# Mutating a minibinder against a DUF4145 protein from Nocardiaceae

The target is a DUF4145 domain-containing protein from Nocardiaceae, and the sequence used here may be just one domain of it.

Target sequence: MASALGGFSRARAAARPEAKRRIEKQSSETWMKNQVRRLAERFLSASFPALPCPICSDGTLSVDKDAIKEHACRAWKEDNDYPHVEPWGIFSGYLMCNNTSCGDVVAVSGYFHVDDVYGGPYDAPTSGTYYLVRTLFPPVEVVEVPDDAPSSVRETLTRAAAVCWQDPSAGVTLLRQAIERLMDAHGIPDTRPNGRRGYRSLHDRLEDFEASHSDAAELLEAAKWVGNEGAHPGELKASDFIDSAELVEVALGLLYAKDTTAVRARAQRIKDAKGLVP

The site combines a helical stretch, which includes Ser28, Trp31 and Arg38, with loops carrying Ala46, Ser47, Thr60 and Tyr118. The binder is a 67-residue minibinder with three helices.

Starting binder: SELEDRVYEANQGAPNVIQHGEPETAAEAAALMDEVDSILRGPMTPENRERLESALDQLEAIVEANQ

Predicted starting complex, target first:
């Protein structure tokens, strides 16, 4: 009686701890992605995002408050209302990896300003220090790149991550260049055979790519268009870059990850949320 | 402020638990840190201050238990 049901129960019981661990692992990875997304807008200095270490991949960068310097800018100091105007300027310092076998550092800089922490009720603090990160060196990973992905794609995405916090438009341009390098690696021509037309558009290259990799091509096409929606190049925000980068990351997972089960589920949720047709 | 110091200390301790703790504990710590961030992005009403303090109480307990 118990052997057949015990077999299913035992296999399901063994898979249940693994499935639960996988779900909880995905929750921790989602938390880390949300920390990187927090860099797109100002954040309280006391709540500095916990960022993935670009050196060891296992560690988390944390702030040492003694390693951060705030320097009020000269324009604030020369304001006629100097003692009555909330300070603003730049901050710089370093973040340190919490992995004891790594312990490496990332240089960070950006803007700070003091503003109300809000609000409104009695006994609450009425001001706090906000940071806007502009540079991280070496750059923190924004697009997770599978090990088997082409080095030219990885290198271009590293450049995008380095610039995106200061110049989201330049970041989006580099994301498109990474897609071009991806098409190169898959042998999708960037020129027409007759030579008279010059270069093919990324749209045309992705249409060719769709014949063999329809789900990835659809995501990459969507990534290409995110930067164009409703904005001139100078009006792109870092959140626009991150949204486009997520689509690239999922596409790379479909193409190069060893196990695509979670990646396909994530791709389907994105398609459903954005109205994309498979 | 005192709440800022508590938030800072949670940000120092919670990431290790999230990365290396038991899966259920890590997920709980991650959810609490997300709640702290969500509260800090909005208005600091008396209700939200109480929620923040409760989340910090729980985070501090988790971090201490997993040192």
């Amino acid at each position: 009686m118990a052997s057949a049901l015990g077999g299913f129960s035992r296999a399901r019981a063994a898979a249940r701890p693994e499935a639960k661990r996988r779900i909880e692992k995905q929750s921790s990875e989602t938390w880390m992605k949300n920390q990187v997304r927090r860099l797109a807008e100002r954040f309280l200095s006391a709540s500095f995002p916990a960022l993935p270490c670009p050196i060891c991949s296992d560690g988390t960068l944390s702030v040492d408050k003694d390693a951060i310097k705030e320097h009020a800018c000269r324009a604030w100091k020369e304001d006629n209302d100097y003692p009555h105007v909330e300070p603003w300027g730049i901050f710089s310092g370093y973040l340190m990896c919490n992995n004891t076998s790594c312990g490496d550092v990332v240089a960070v800089s950006g803007y700070f300003h003091v503003d109300d922490v809000y609000g409104g009720p009695y006994d609450a603090p009425t001001s706090g220090t906000y940071y806007l990160v502009r540079t991280l060196f070496p750059p923190v990973e924004v697009v997770e790149v599978p090990d088997d992905a082409p080095s030219s794609v990885r290198e271009t995405l590293t450049r995008a991550a380095a610039v995106c916090w200061q110049d989201p438009s330049a970041g989006v341009t580099l994301l498109r260049q990474a897609i071009e390098r991806l098409m190169d690696a898959h042998g999708i021509p960037d020129t027409r055979p007759n030579g008279r037309r010059g270069y093919r558009s990324l749209h045309d290259r992705l249409e060719d790519f769709e014949a063999s990799h329809s789900d990835a091509a659809e995501l990459l096409e969507a990534a290409k268009w995110v930067g164009n929606e409703g904005a001139h190049p100078g009006e792109l925000k870092a959140s626009d870059f991150i949204d486009s980068a997520e689509l690239v990351e999922v596409a790379l997972g479909l193409l190069y990850a060893k196990d695509t089960t979670a990646v396909r589920a994530r791709a389907q949720r994105i398609k459903d949320a954005k109205g994309l047709v498979p | 402020s005192e709440l800022e110091d508590r938030v800072y200390e949670a940000n120092q301790g919670a990431p290790n638990v999230i990365q290396h703790g038991e899966p259920e504990t890590a997920a709980e710590a991650a959810a609490l840190m997300d709640e702290v961030d969500s509260i800090l992005r909005g208005p600091m009403t008396p209700e939200n201050r109480e929620r923040l303090e409760s989340a910090l109480d729980q985070l501090e307990a988790i971090v201490e238990a997993n040192q």

Every structure and binding effect described here is computed, and nothing has been measured. Each variant is made from the best design so far, called the baseline, and compared with it. Mutated positions always belong to the binder.

## Leucine in place of Ile18, tyrosine in place of Gln19

Both residues are in the first helix. Ile18 packs against the target's Ser28 and Trp31, while Gln19 hydrogen-bonds to the target's Thr60 and Asp58 backbone.

This variant ranks far lower and has no reliable docking arrangement. Changing the side-chain shapes may spoil a close fit, but either mutation could be responsible.

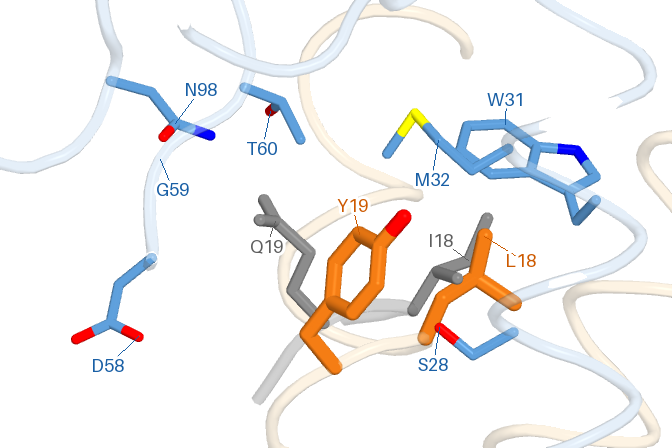
Leucine at 18 and tyrosine at 19 near the target's Ser28, Trp31, Asp58 and Thr60, with old side chains gray, new ones orange and target residues blue. Each close-up shows one of several predicted models, with close polar atoms joined by dashes; the text follows the consensus of the predictions, so the two can differ.

## Glutamate in place of Gln19 and Pro46

Gln19 reaches the target's Asp58 and Thr60, whereas Pro46, in the third helix, has no lasting target contact.

Predicted affinity falls. Glu19 rests against the target's Met32 without the old hydrogen bonds, Glu46 makes no steady contact, and Ile18 loses the target's Ser28. A carboxylate cannot donate hydrogen bonds as an amide does and may be unwelcome near Asp58, though losing the proline could also matter.

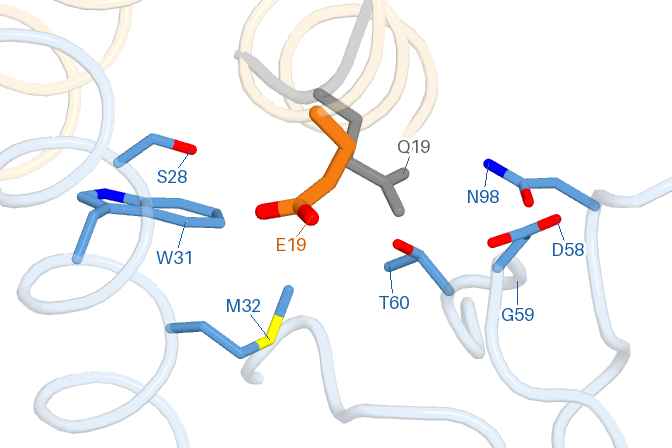
Glutamate at 19, with the target's Met32, Asp58 and Thr60.

## Isoleucine in place of Arg41, glutamate in place of Arg49

Arg41, in the second helix, forms a salt bridge with the target's Glu41 but also lies near the like-charged target Arg38. Arg49, in the third helix, makes no consistent contact.

The result is a poorer predicted binder. Ile41 only grazes the target's Leu44, Val117 and Tyr118, and Glu49 stays out of the interface. The binder shifts, pulling Val7 and Asn11 off their packing at the target's Ala46–Ser47 loop. Removing the salt bridge may contribute, as may the overall loss of positive charge.

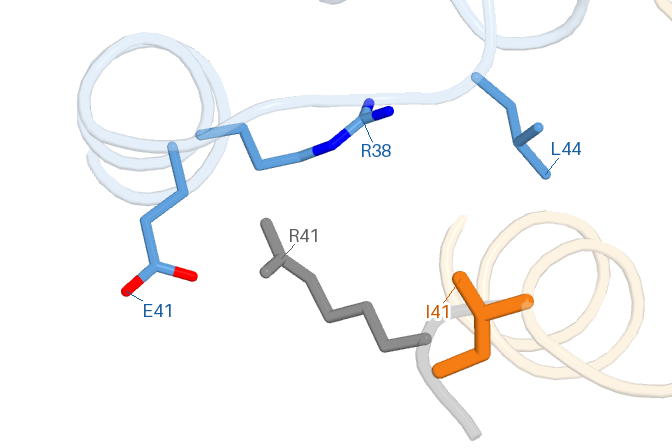
Isoleucine at 41, with the target's Arg38, Glu41 and Leu44.

## Glutamine in place of Asp37

Asp37, in the second helix, packs against the target's Arg38 and forms a salt bridge with it.

The variant ranks lower, and the model cannot place it with confidence. Glutamine presumably gives up the charge pairing without supplying enough in return.

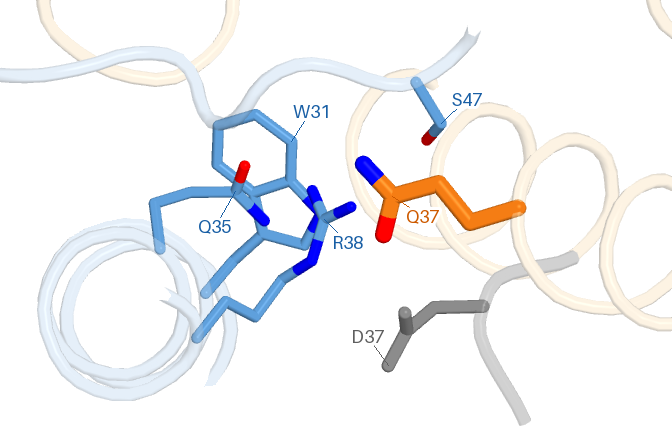
Glutamine at 37, with the target's Trp31, Gln35, Arg38 and Ser47.

## Arginine in place of Ile18, leucine in place of Arg49

Ile18 lies against the target's Ser28 and Trp31, and Arg49 has no regular partner on the target.

Predicted affinity falls sharply, with no dependable binding mode. A long, charged side chain in a hydrophobic contact is the likelier cause, although the mutation at 49 is not ruled out.

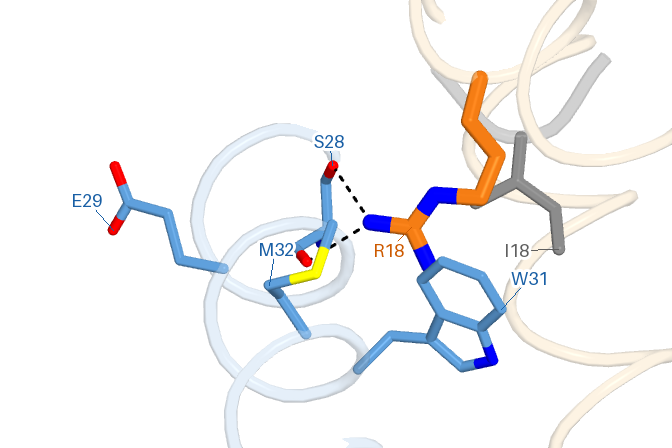
Arginine at 18, with the target's Ser28, Glu29, Trp31 and Met32.

## Phenylalanine in place of Ile18

Here the residue packing on the target's Ser28 and Trp31 is changed on its own.

This is a much poorer predicted binder, again without a trustworthy placement. Hydrophobicity alone is apparently not enough. Since the leucine and arginine variants also fare badly, the spot may need a compact side chain branched at the beta carbon.

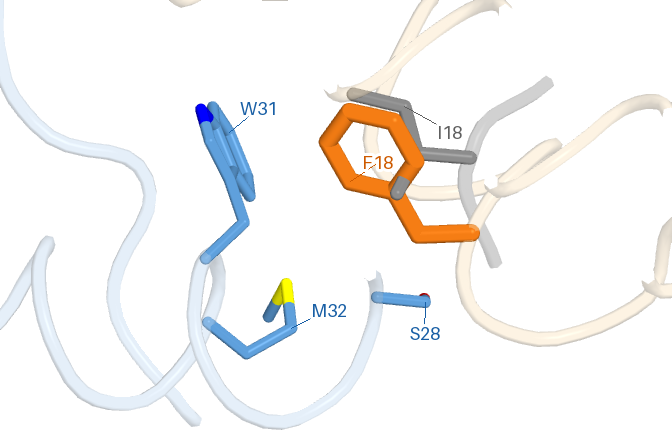
Phenylalanine at 18, with the target's Ser28, Trp31 and Met32.

## Leucine in place of Gln19

Gln19 packs on the target's Thr60 and hydrogen-bonds to it and to the Asp58 backbone.

The ranking is essentially unchanged, so the baseline stays. Leu19 packs against the target's Met32 and Thr60, which seems to make up for the hydrogen bonds. Their loss alone is therefore an unlikely explanation for the glutamate variant.

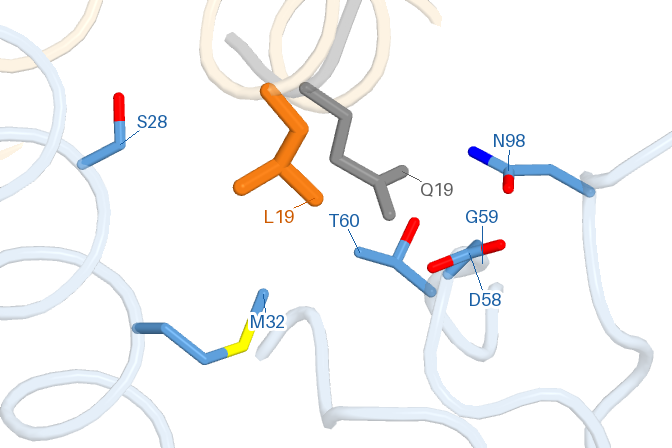
Leucine at 19, with the target's Met32, Asp58 and Thr60.

## Tyrosine in place of Asp37

Asp37 is the salt-bridge partner of the target's Arg38.

The modelled interface improves, and this variant becomes the baseline. Tyr37 packs against the target's Trp31, Gln35, Arg38 and Ser47 and hydrogen-bonds to Gln35, although Val7 and Gln19 give up some contact. The ring probably fills the space between the target's helix and loop, repaying the lost charge in a way glutamine cannot.

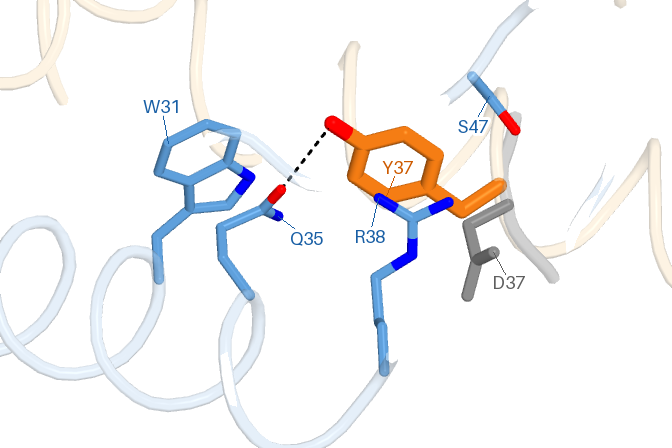
Tyrosine at 37, with the target's Trp31, Gln35, Arg38 and Ser47.

## Valine in place of Ala29, lysine in place of Arg41

In the current baseline, neither of these second-helix residues holds a steady target contact, not even Arg41.

Predicted affinity rises, and both mutations are carried forward. Lys41 forms a salt bridge with the target's Glu41, while Val29 remains outside the interface. The recovered charge pair is a plausible reason, but neither mutation is tested alone.

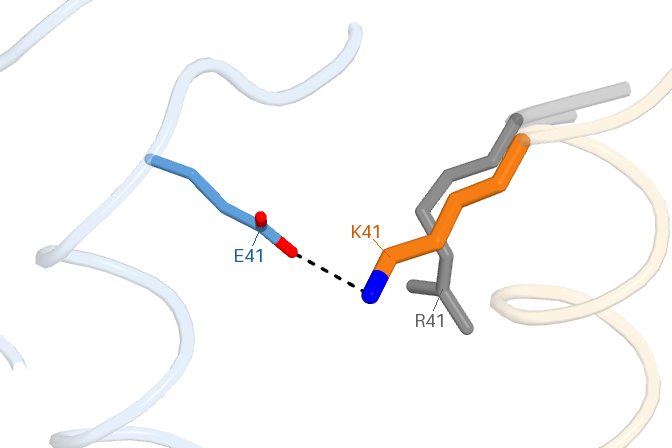
Lysine at 41, with the target's Glu41.

## Isoleucine in place of Val7

Val7, in the first helix, packs against the target's Ala46 and Ser47.

The variant ranks higher and takes over as the baseline. Ile7 has the same partners, so its extra carbon probably just fills the space against this loop more snugly.

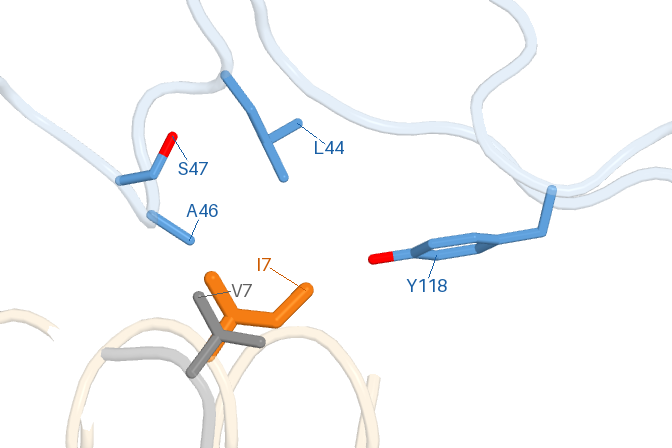
Isoleucine at 7, with the target's Leu44, Ala46, Ser47 and Tyr118.

## Alanine in place of Pro15, valine in place of Ala27, glutamate in place of Ala30, serine in place of Arg49

Pro15, in the first helix, packs on the target's Ala50 and Thr60, and Ala30, in the second, on its Trp31. Ala27 has no steady contact, and Arg49 only brushes the target's Tyr118 and Asp123.

The modelled interface deteriorates badly. Ala15 and Val27 make only glancing contacts, Ser49 has no lasting one, and Ile18 loses the target's Ser28. Glu30 still packs on Trp31 and adds hydrogen bonds to the target's Ser27 and Ser28, so new hydrogen bonds are no guarantee of progress. Lost proline packing and crowding near Trp31 are both possible causes.

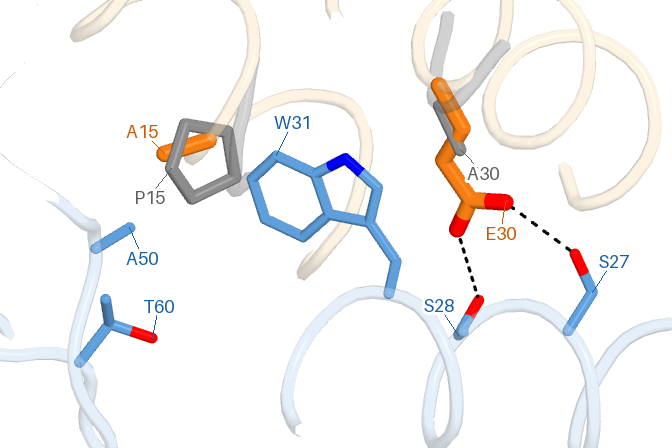
Glutamate at 30 and alanine at 15, with the target's Ser27, Ser28, Trp31, Ala50 and Thr60.

## Isoleucine in place of Val63

Binder Val63 sits in the third helix, away from the interface.

Predicted affinity holds about level, and the mutation is not kept. Ile63 does not engage the target either, as expected for a conservative change here.

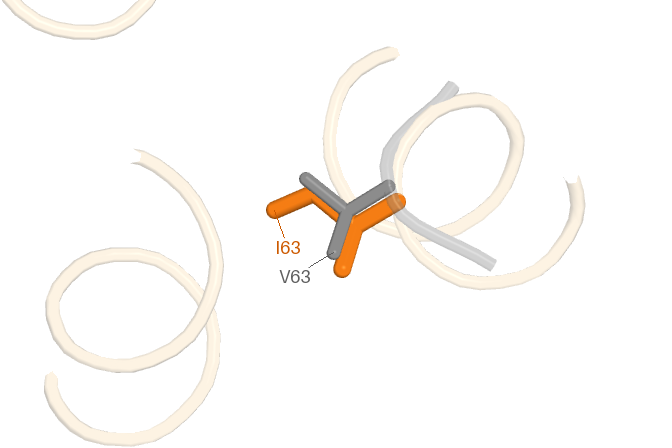
Isoleucine at 63, with no target residue close enough to draw.

## Leucine in place of Glu4, methionine in place of Tyr8, valine in place of Ile18, aspartate in place of Glu22

In the first helix, Glu4 lightly touches the target around Ala46 and Ser127. Tyr8 packs on the target's Ala46 and Lys65 and hydrogen-bonds to its Val63 backbone, and Ile18 packs on its Ser28 and Trp31. Glu22, in a loop, has no steady partner.

Together these give a poorer predicted binder. Leu4 packs on the target's Thr126, Met8 keeps the packing but not the hydrogen bond, and Asp22 stays free. Despite new contacts near the target's Lys20 and Glu24, the binder's Ile7, Gln12 and Tyr37 each lose an interaction. Val18 keeps its partners, consistent with a preference for beta branching, but the cost cannot be assigned to one mutation.

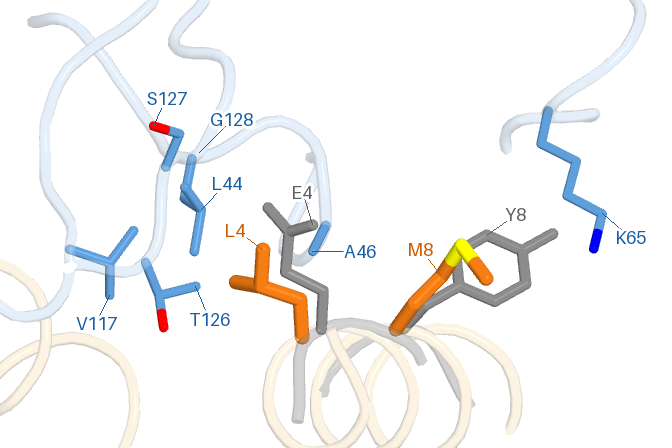
Leucine at 4 and methionine at 8, with the target's Ala46, Lys65, Thr126 and Ser127.

## Alanine in place of Gly21 and Leu59, glycine in place of Ala31, leucine in place of Ala55

Gly21 is in a loop, Ala31 in the second helix, and Ala55 and Leu59 in the third. None contacts the target consistently.

The modelled interface improves, and all four mutations join the baseline. Of the new residues, only Ala21 reaches the target, skimming its Glu24. Elsewhere, binder Met44 gains backbone hydrogen bonds with the target's Tyr118 and Gly119. The helices may settle differently, but the mutated residues' own contacts do not explain the gain.

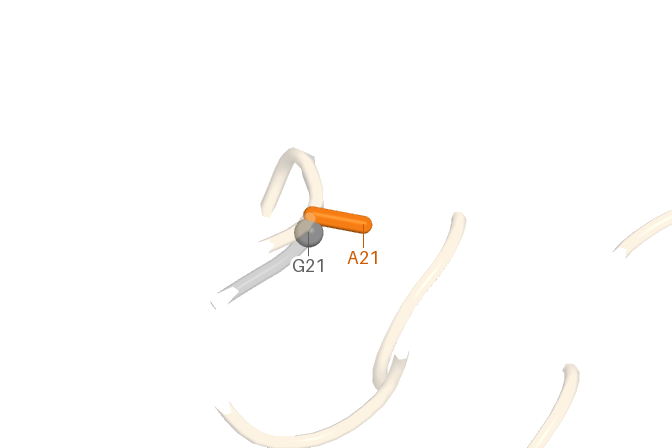
Alanine at 21, with no target residue close enough to draw.

## Tyrosine in place of Asn11, aspartate in place of Glu24

Asn11, in the first helix, packs on the target's Ser47 and hydrogen-bonds to its Phe48 backbone. Binder Glu24, in the second helix, has no stable contact.

This variant ranks lower. Tyr11 still packs on Ser47 but lacks the hydrogen bond, and Asp24 remains unengaged. Binder Met33 and Asp34 gain contacts, yet Tyr37 loses the target's Trp31, Gln35 and Ser47. The two tyrosines may be competing for space.

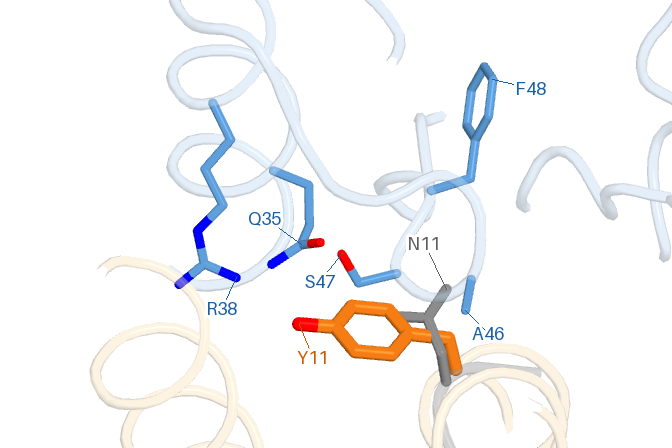
Tyrosine at 11, with the target's Arg38, Ala46, Ser47 and Phe48.

## Aspartate in place of Tyr37

Tyr37 packs against the target's Trp31, Gln35, Arg38 and Ser47, and this mutation restores the starting residue.

Predicted affinity falls. Asp37 regains the salt bridge with Arg38 and hydrogen-bonds to Gln35 and Ser47, but the binder's Asn11, Asp34 and Met44 lose hydrogen bonds they had in the baseline. This supports the idea that the ring's broad packing is worth more here than a charge pair.

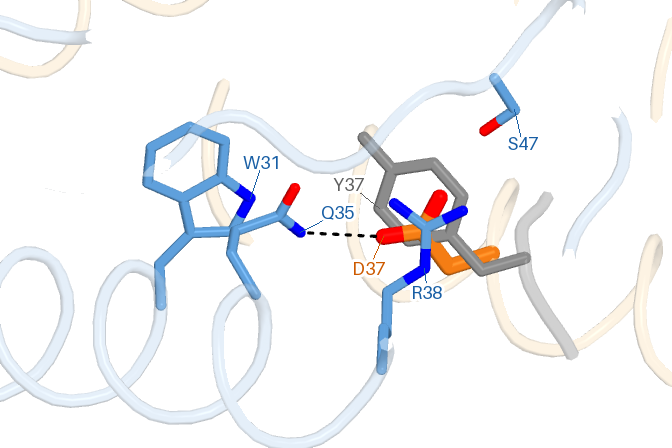
Aspartate at 37, with the target's Trp31, Gln35, Arg38 and Ser47.

## Valine in place of Ala27

Ala27, in the second helix, makes only faint contact with the target's Ser27.

The variant ranks about the same and is not adopted. Val27 touches Ser27 just as lightly, suggesting that it was not the main problem when combined with the mutations at 15, 30 and 49.

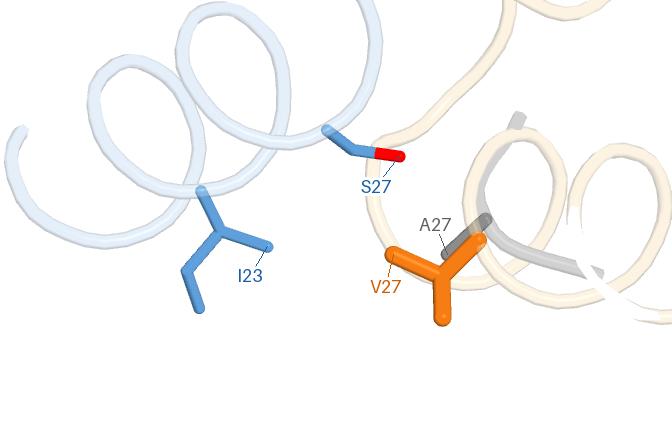
Valine at 27, with the target's Ile23 and Ser27.

## The best design and what this target wants

The best design carries Ile7, Ala21, Val29, Gly31, Tyr37, Lys41, Leu55 and Ala59. It ranks far higher than the start, and its interface is predicted with confidence.

Final binder: SELEDRIYEANQGAPNVIQHAEPETAAEVAGLMDEVYSILKGPMTPENRERLESLLDQAEAIVEANQ

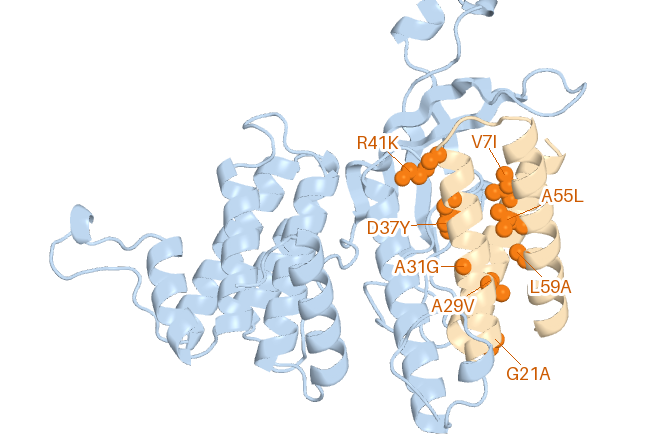
The final complex, with the target pale blue, the binder pale orange and the side chains that differ from the start as orange spheres.

The predictions favor close packing around the target's Trp31, supplied by the binder's Pro15, Ile18, Ala30 and Tyr37. The best-supported choices are a compact, beta-branched isoleucine at 18, tyrosine at 37, and isoleucine at 7 against the target's Ala46 and Ser47.

Around that core, the favored design uses amides at 11, 12 and 19 to hydrogen-bond to the target's loop backbones, although leucine serves about equally well at 19. Binder Asp5 and Tyr8 meet the target's Lys65, and the Met44 backbone pairs with the target's Tyr118 and Gly119. Lysine at 41 is a reasonable choice, but its benefit is not isolated and its salt bridge is not a steady feature of the final model.

The predictions argue against phenylalanine at 18 and against glutamine or aspartate at 37. Variants with combined mutations also suggest caution with leucine or arginine at 18, glutamate at 19, a bulky ring at 11, and replacing Pro15 or Ala30.